# Fitting a nanobody to a CheW-like domain

The site on this bacterial CheW-like domain-containing protein posed a problem of mixed chemistry. Leucine, valine and isoleucine lay among glutamates and lysines, so a binder had to cover nonpolar surface while accommodating charges of both signs. Nothing was measured in a lab: every structure and outcome came from computational prediction.

Target: MMFLYVRVGNRDVALRLEDVEEVVKKKTLTPIPLSPPGFEGVMLLRGSPVPVYSLSSIMGEEKGEGKIVVVLKEKRGLLVDEVLGIKKGEPTPLSGSELASGTLGDTVVLDIEKIKRRIKW

Starting nanobody: QVQLVESGGRLVQTGGSLRLSCAASGDTSGAFLMGWFRQAPGKEREFVAAILWGIDSTYYADSVAGRFTISRDNAKNTVALQMNSLKPEDTAIYYCAARGLGRDGRVYWYWGQGTQVTVSS

Predicted complex (target, then binder):
Amino acid sequence: MMFLYVRVGNRDVALRLEDVEEVVKKKTLTPIPLSPPGFEGVMLLRGSPVPVYSLSSIMGEEKGEGKIVVVLKEKRGLLVDEVLGIKKGEPTPLSGSELASGTLGDTVVLDIEKIKRRIKW
Amino acid sequence: QVQLVESGGRLVQTGGSLRLSCAASGDTSGAFLMGWFRQAPGKEREFVAAILWGIDSTYYADSVAGRFTISRDNAKNTVALQMNSLKPEDTAIYYCAARGLGRDGRVYWYWGQGTQVTVSS
């Protein structure tokens, strides 16, 4: 299984590559009034709106530069600081985590379905 | 829908260099990743190098970092792999790969036919 490794604050985390539709530089974000904490705004990607959420805010990490958007299925974006690499791996399952499904060595693998629930996607 | 054609594989001596090329044709508008994988006899296909189009960044497997360089020709939709300081363990079939949206809106891997690289002692 292939994974996208990203930096968020002072943490490295992995996303399943199968959940990723696109990786782009952050563009202008249009804020929405009364949006919850962690929502950064709406980015236009080839004319289509993409709601963007701060992965650092979701994880409770300190904000970094936040210059890259990982676009997931259903056209939602996660703001991350850096893409570190692409690696094959088989995660060790992790139960009881609010956001993660497993680990790859010292790196947690985020669960997109748990993230969806956390931010009321 | 995406067609990938590799070229450039041949026999080279240890310490030598070789440049592989991959031309992409068809509808490449949905692709966000292009790169190279390889398969040695008796081993599973392994990641070698990739470019993420949307952030114009390159990534390498640890086994080739510092020796191989992936690049693209923006005008021709062509990806190249410059392979330097070749070792016998680099002997493999090298496959060009792309990941992107298919006609049904799902994200797929697309593969070329492969090109043989053989590194002799």
């Amino acid at each position: 299984m292939m994974f996208l490794y990203v930096r968020v604050g002072n943490r490295d985390v992995a996303l399943r590559l199968e959940d990723v539709e696109e990786v782009v530089k952050k563009k202008t974000l249009t804020p929405i009034p009364l949006s919850p904490p962690g929502f950064e705004g709406v980015m236009l990607l080839r004319g289509s709106p993409v709601p963007v959420y701060s992965l650092s805010s979701i994880m409770g990490e300190e904000k970094g530069e936040g210059k890259i958007v990982v676009v997931l299925k259903e056209k939602r974006g996660l703001l991350v600081d850096e893409v570190l690499g692409i690696k094959k791996g088989e995660p060790t399952p992790l139960s009881g985590s609010e956001l993660a499904s497993g680990t790859l060595g010292d790196t947690v693998v985020l669960d997109i379905e748990k993230i969806k629930r956390r931010i009321k996607w | 829908q995406v067609q990938l054609v590799e070229s450039g594989g041949r026999l080279v001596q240890t310490g030598g260099s070789l440049r592989l090329s991959c031309a992409a044709s068809g509808d490449t508008s949905g692709a966000f990743l292009m790169g190279w994988f390889r398969q040695a006899p008796g081993k599973e296909r392994e990641f070698v190098a990739a470019i993420l189009w949307g952030i114009d960044s390159t990534y390498y497997a640890d086994s080739v970092a510092g020796r191989f360089t992936i690049s693209r020709d923006n005008a021709k939709n062509t990806v190249a792999l410059q392979m330097n300081s070749l070792k016998p363990e680099d002997t493999a079939i090298y496959y060009c790969a792309a990941r992107g949206l298919g006609r049904d809106g799902r994200v797929y891997w697309y593969w070329g036919q492969g090109t043989q690289v053989t590194v002799s002692s």

Numbering runs sequentially along each chain, not by an antibody scheme. All mutations were in the nanobody, whose starting sequence served as the first running best.

## Y59H

In CDR2, Y59 lay against target strand residues V83, L84 and G85 and hydrogen-bonded to the V83 backbone. The histidine mutant scored above the start and became the running best. H59 gave up the hydrogen bond and sat against target G85 and I86, while the nanobody's L52 left target V23. The smaller ring may have suited this stretch of strand better.

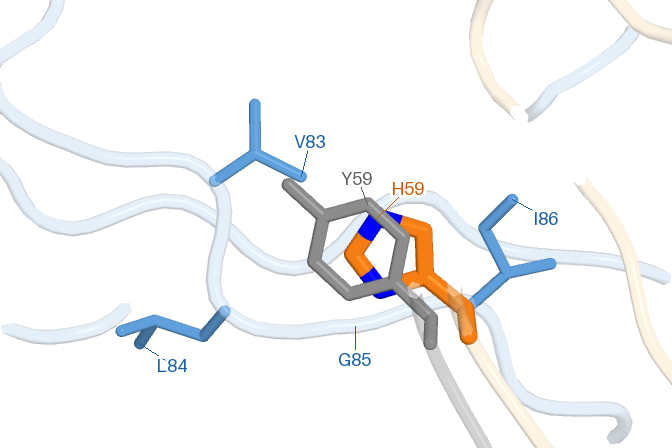
Y59H beside target V83, L84, G85 and I86, with the old side chain in gray, the new one in orange and target residues in blue. Each close-up shows one of several predicted models, with close polar atoms joined by dashes; the description keeps to bonds found in a majority of the models.

## F32Y

F32, in CDR1, touched target L17, V20, E21 and E22. Tyrosine left the prediction essentially unchanged and was not kept. It hydrogen-bonded to the target's V20 backbone and traded L17 for V23, while the nanobody's R99 gained contact with L17. These gains and losses may have cancelled out.

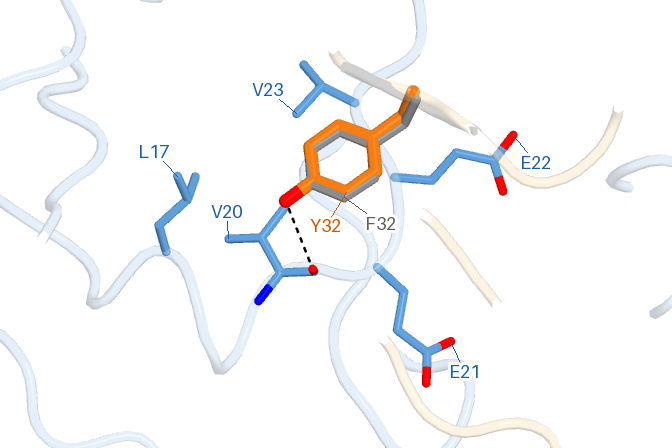
F32Y with target L17, V20, E21, E22 and V23.

## F32S and L101K

This mutant removed the same phenylalanine and replaced CDR3's L101, which only grazed target E21 and K75. It came out ahead in the prediction and became the running best.

S32 hydrogen-bonded to the target's E21 backbone and touched E22, and K101 formed a salt bridge with E21 despite the nearby positive charge of target K75. The nanobody's R99 shifted its backbone hydrogen bond from target E18 to L17, and L52 regained target V23. Polar partners plausibly suited this acidic patch, though neither mutation could be credited alone.

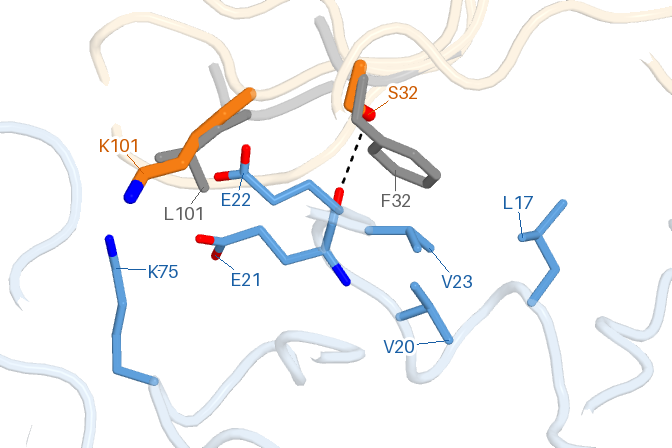
F32S and L101K with target L17, V20, E21, E22, V23 and K75.

## T58P and H59Y

CDR2's T58 had no lasting contact with the target, while H59 now rested on target V83 and G85. The mutant scored level with the running best and was set aside. P58 made no steady contact either, and Y59 recovered its original contacts, including the hydrogen bond. Proline may have offset tyrosine's earlier disadvantage by stiffening the backbone.

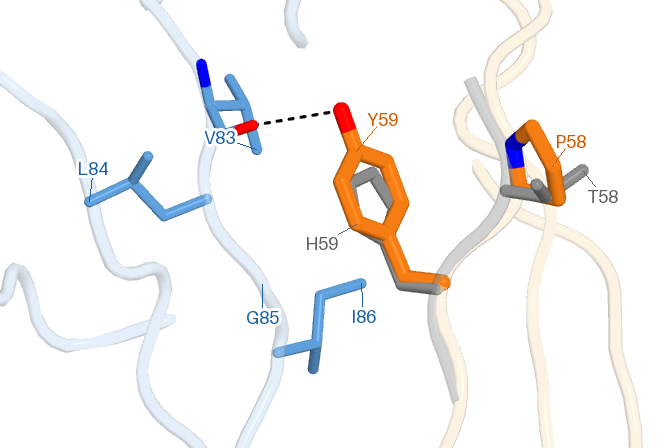
T58P and H59Y near target V83, L84, G85 and I86.

## S29A and H59Y

Here the replacement of H59, on target V83 and G85, accompanied a mutation at S29, a CDR1 residue without a steady target partner. The pair underperformed in silico and was dropped. A29 found no partner, and Y59 again bonded to the target's V83 backbone. The result was consistent with a preference for histidine, although the two effects were not separated.

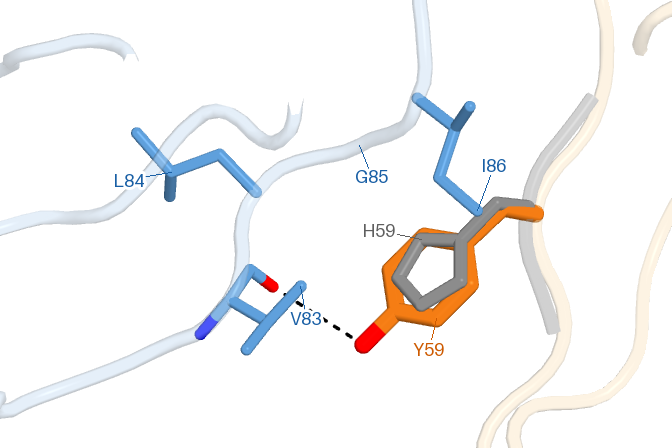
H59Y with target V83, L84, G85 and I86.

## S29A and W53I

Neither S29 nor CDR2's W53 held a persistent contact with the target. Together, their mutations were predicted to stabilize the complex, and this mutant became the running best. A29 and I53 also stayed off the interface, and the nanobody's L52 lost target V23. The contacts did not explain the gain, which might have come from altered loop shape.

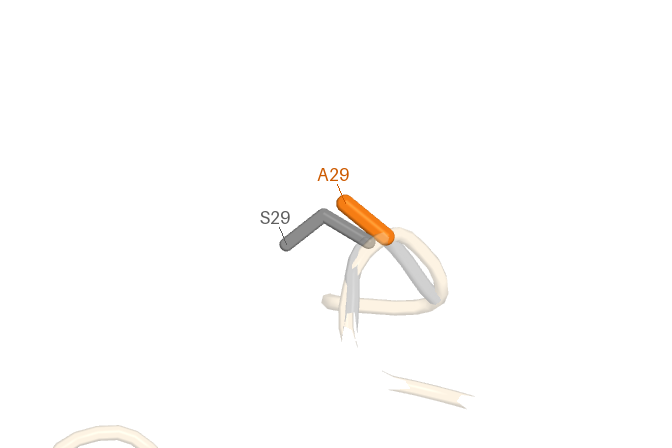
S29A, with no target residue close enough to be drawn.

## H59Y and G100A

In the new running best, H59 touched target V83, G85 and I86, whereas CDR3's G100 had no regular partner. This mutant scored below it and was discarded. Y59 exchanged target I86 for L84 and the V83 hydrogen bond. A100 added no contact, while the nanobody's L52 regained target V23 and V107 lost target K73. Either tyrosine or a less flexible CDR3 could have been responsible.

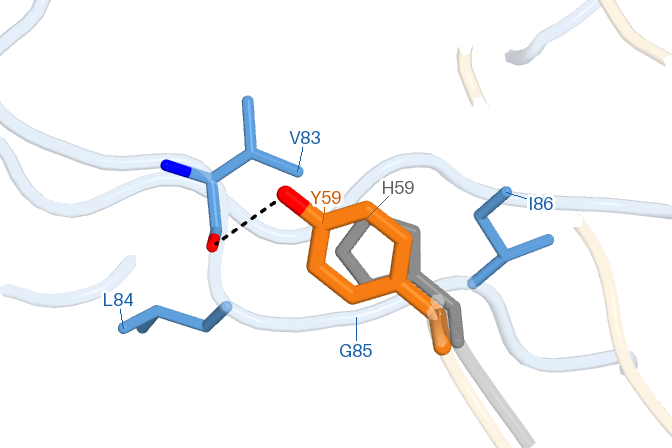
H59Y with target V83, L84, G85 and I86.

## H59Y and Y108S

H59, on the same strand residues, was replaced along with Y108, a CDR3 residue that did not consistently reach the target. The mutant came out behind in the prediction and was not retained. Y59 made its familiar contacts, L52 returned to target V23, and S108 stayed uninvolved. Tyrosine at 59 may have carried the cost, or Y108 may have supported its own loop.

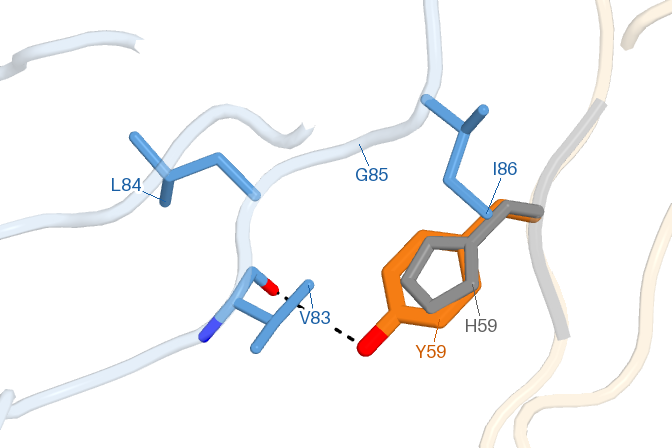
H59Y beside target V83, L84, G85 and I86.

## H59Y and K101Q

This mutant altered both the strand contact at H59 and K101's salt bridge to target E21. It was predicted to diminish binding, so the running best stood. Q101 kept only a hydrogen bond to E21. Y59 lay on target V83, L84 and G85 without its hydrogen bond, and L52 again reached target V23. Losing the charge pair probably hurt, but tyrosine confounded the comparison.

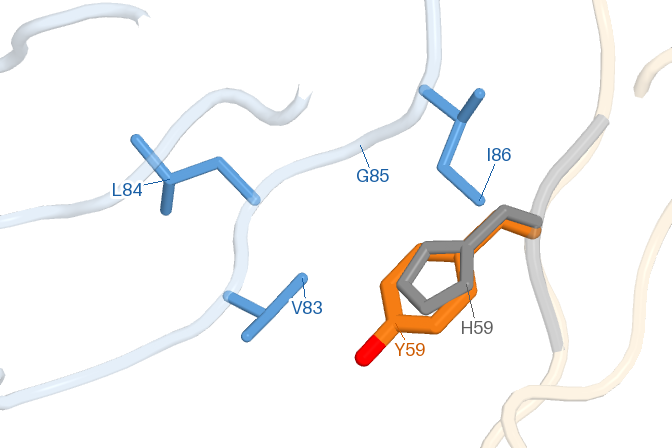
H59Y against target V83, L84, G85 and I86.

## S32A and R99G

S32 bonded to the target's E21 backbone. CDR3's R99 lay against target L17 and hydrogen-bonded to the backbones of L17 and V20, close to the like charge of K73. The mutant scored far below the running best and was rejected. Its placement was too uncertain for contacts to be read. Neither alanine nor glycine has a side chain that can hydrogen-bond, so the pair may have removed important anchors.

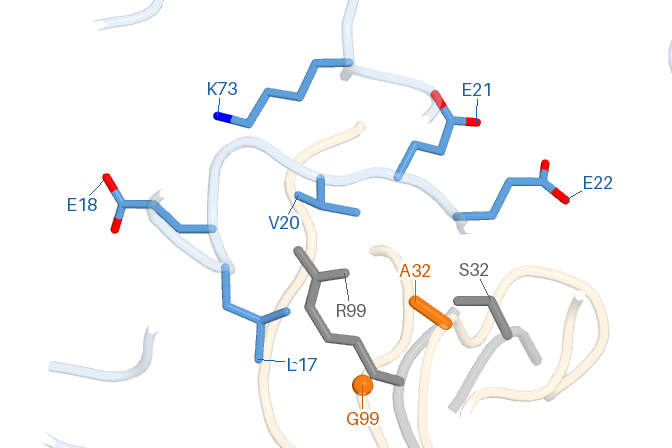
S32A and R99G with target L17, E18, V20, E21, E22 and K73.

## T58P and H59Y with A29 and I53

This pair was tried again on the current running best, where T58 still lacked a partner and H59 touched target V83, G85 and I86. The prediction again showed no clear difference, and neither mutation was adopted. P58 stayed off the target, Y59 bonded to the V83 backbone, and L52 regained target V23. The repeat supported the idea that proline made tyrosine tolerable.

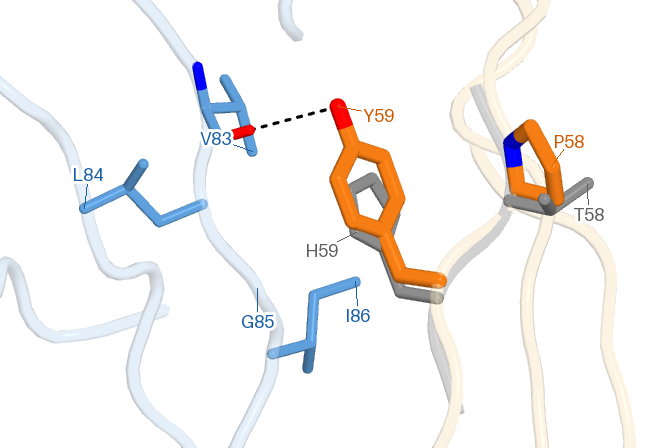
T58P and H59Y alongside target V83, L84, G85 and I86.

## I55L and K101M

CDR2's I55 nestled against target V23, V24, K25 and V83, while K101 paired with target E21. The mutant was predicted to destabilize the complex greatly and was dropped. L55 kept those neighbors and added target I68, and R99 gained a hydrogen bond to the target's E18 backbone. M101 touched E21 but could not form a salt bridge. The missing charge was a likely cause, though leucine's different branching may also have mattered.

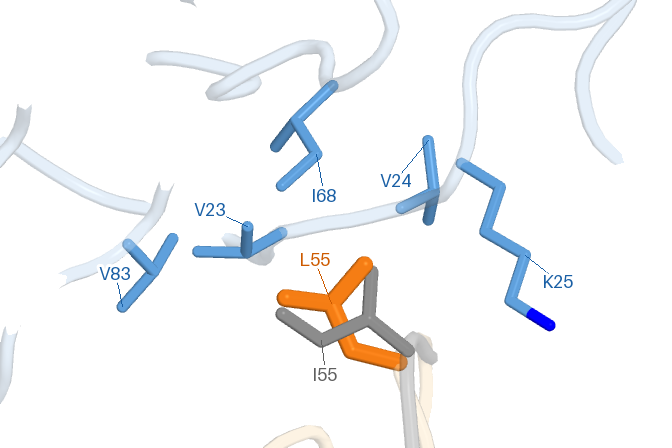
I55L with target V23, V24, K25, I68 and V83.

## S32E and R99K

Both S32 and R99 hydrogen-bonded to the target backbone between L17 and E21. Their replacements fell far behind in the prediction and were not kept. E32 lost serine's bond and placed a negative charge beside target E22. K99 retained the backbone bonds but no longer packed against target L17, and H59 lost target V83. Charge repulsion and poorer packing could each have contributed.

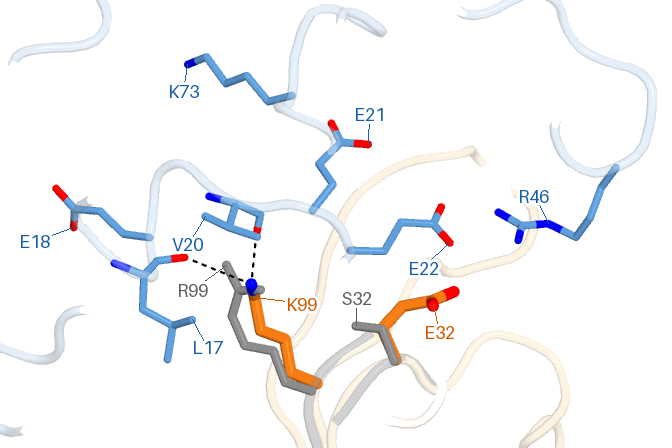
S32E and R99K with target L17, E18, V20, E21, E22, R46 and K73.

## A50G and L52V

In CDR2, A50 just brushed target I86, and L52 rested against it. The mutant scored below the running best, which stayed in place. G50 had no steady contact, and V52 touched target V23 instead. The nanobody's L33 picked up I86, and I55 reached target I68. Shortening both side chains may have loosened the fit around I86 despite these additions.

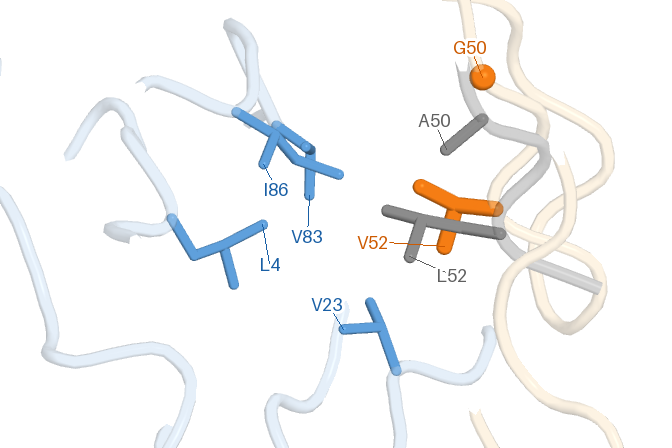
A50G and L52V with target L4, V23, V83 and I86.

## I55Y and V107Q

I55 covered target V23, V24, K25 and V83, and CDR3's V107 lay against target E21 and K73. This mutant underperformed by a wide margin in silico and was rejected. Y55 traded target V24 for I68 and made a backbone-to-backbone hydrogen bond with V23, which L52 also touched. Q107 kept E21 but lost K73. Larger, more polar side chains may have fitted poorly at one or both positions.

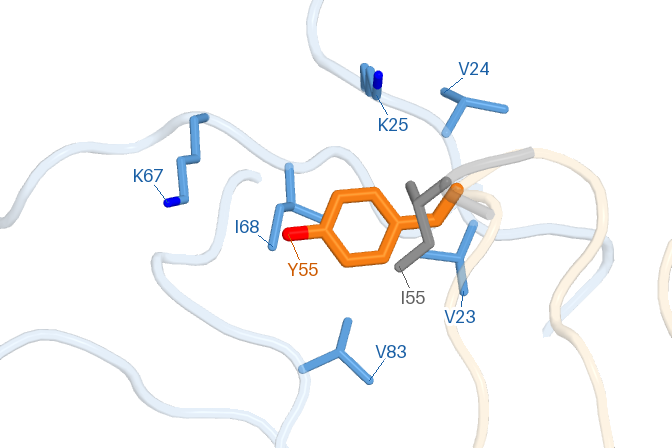
I55Y with target V23, V24, K25, K67, I68 and V83.

## The overall best

The best design carried S29A, F32S, W53I, Y59H and L101K. It scored far above the start, with a confidently predicted interface.

Final nanobody: QVQLVESGGRLVQTGGSLRLSCAASGDTAGASLMGWFRQAPGKEREFVAAILIGIDSTHYADSVAGRFTISRDNAKNTVALQMNSLKPEDTAIYYCAARGKGRDGRVYWYWGQGTQVTVSS

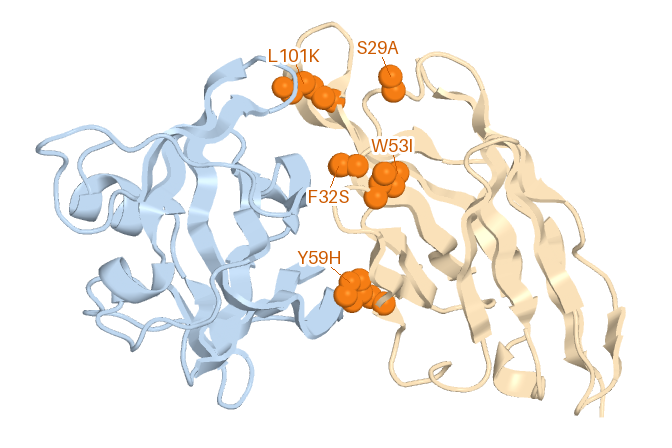
The final complex, with the target in pale blue, the nanobody in pale orange and side chains that differ from the start as orange spheres.

## What this target wants

Around target L17 to E22, the predictions favored a small hydrogen-bonding serine at nanobody position 32, a positive lysine at 101 facing E21, and arginine at 99 to combine backbone bonds with packing on L17. The nanobody's V107 and W109 completed this patch.

Along the target's strands, they favored aliphatic I55 over V23 to K25, L52 against I86, and the compact ring of H59 on V83, G85 and I86. In the framework, F37 and F47 covered target M2 and E44 paired with target K88, though none of these was varied.

The predictions argued against an acid at 32, a neutral residue at 101, replacing R99, I55 or V107, and trimming positions 50 and 52. Those warnings all came from paired mutations, so individual blame remained uncertain. Only the preference for histidine over tyrosine at 59 was shown by a single mutation, and it suggested that an extra hydrogen bond need not improve predicted binding.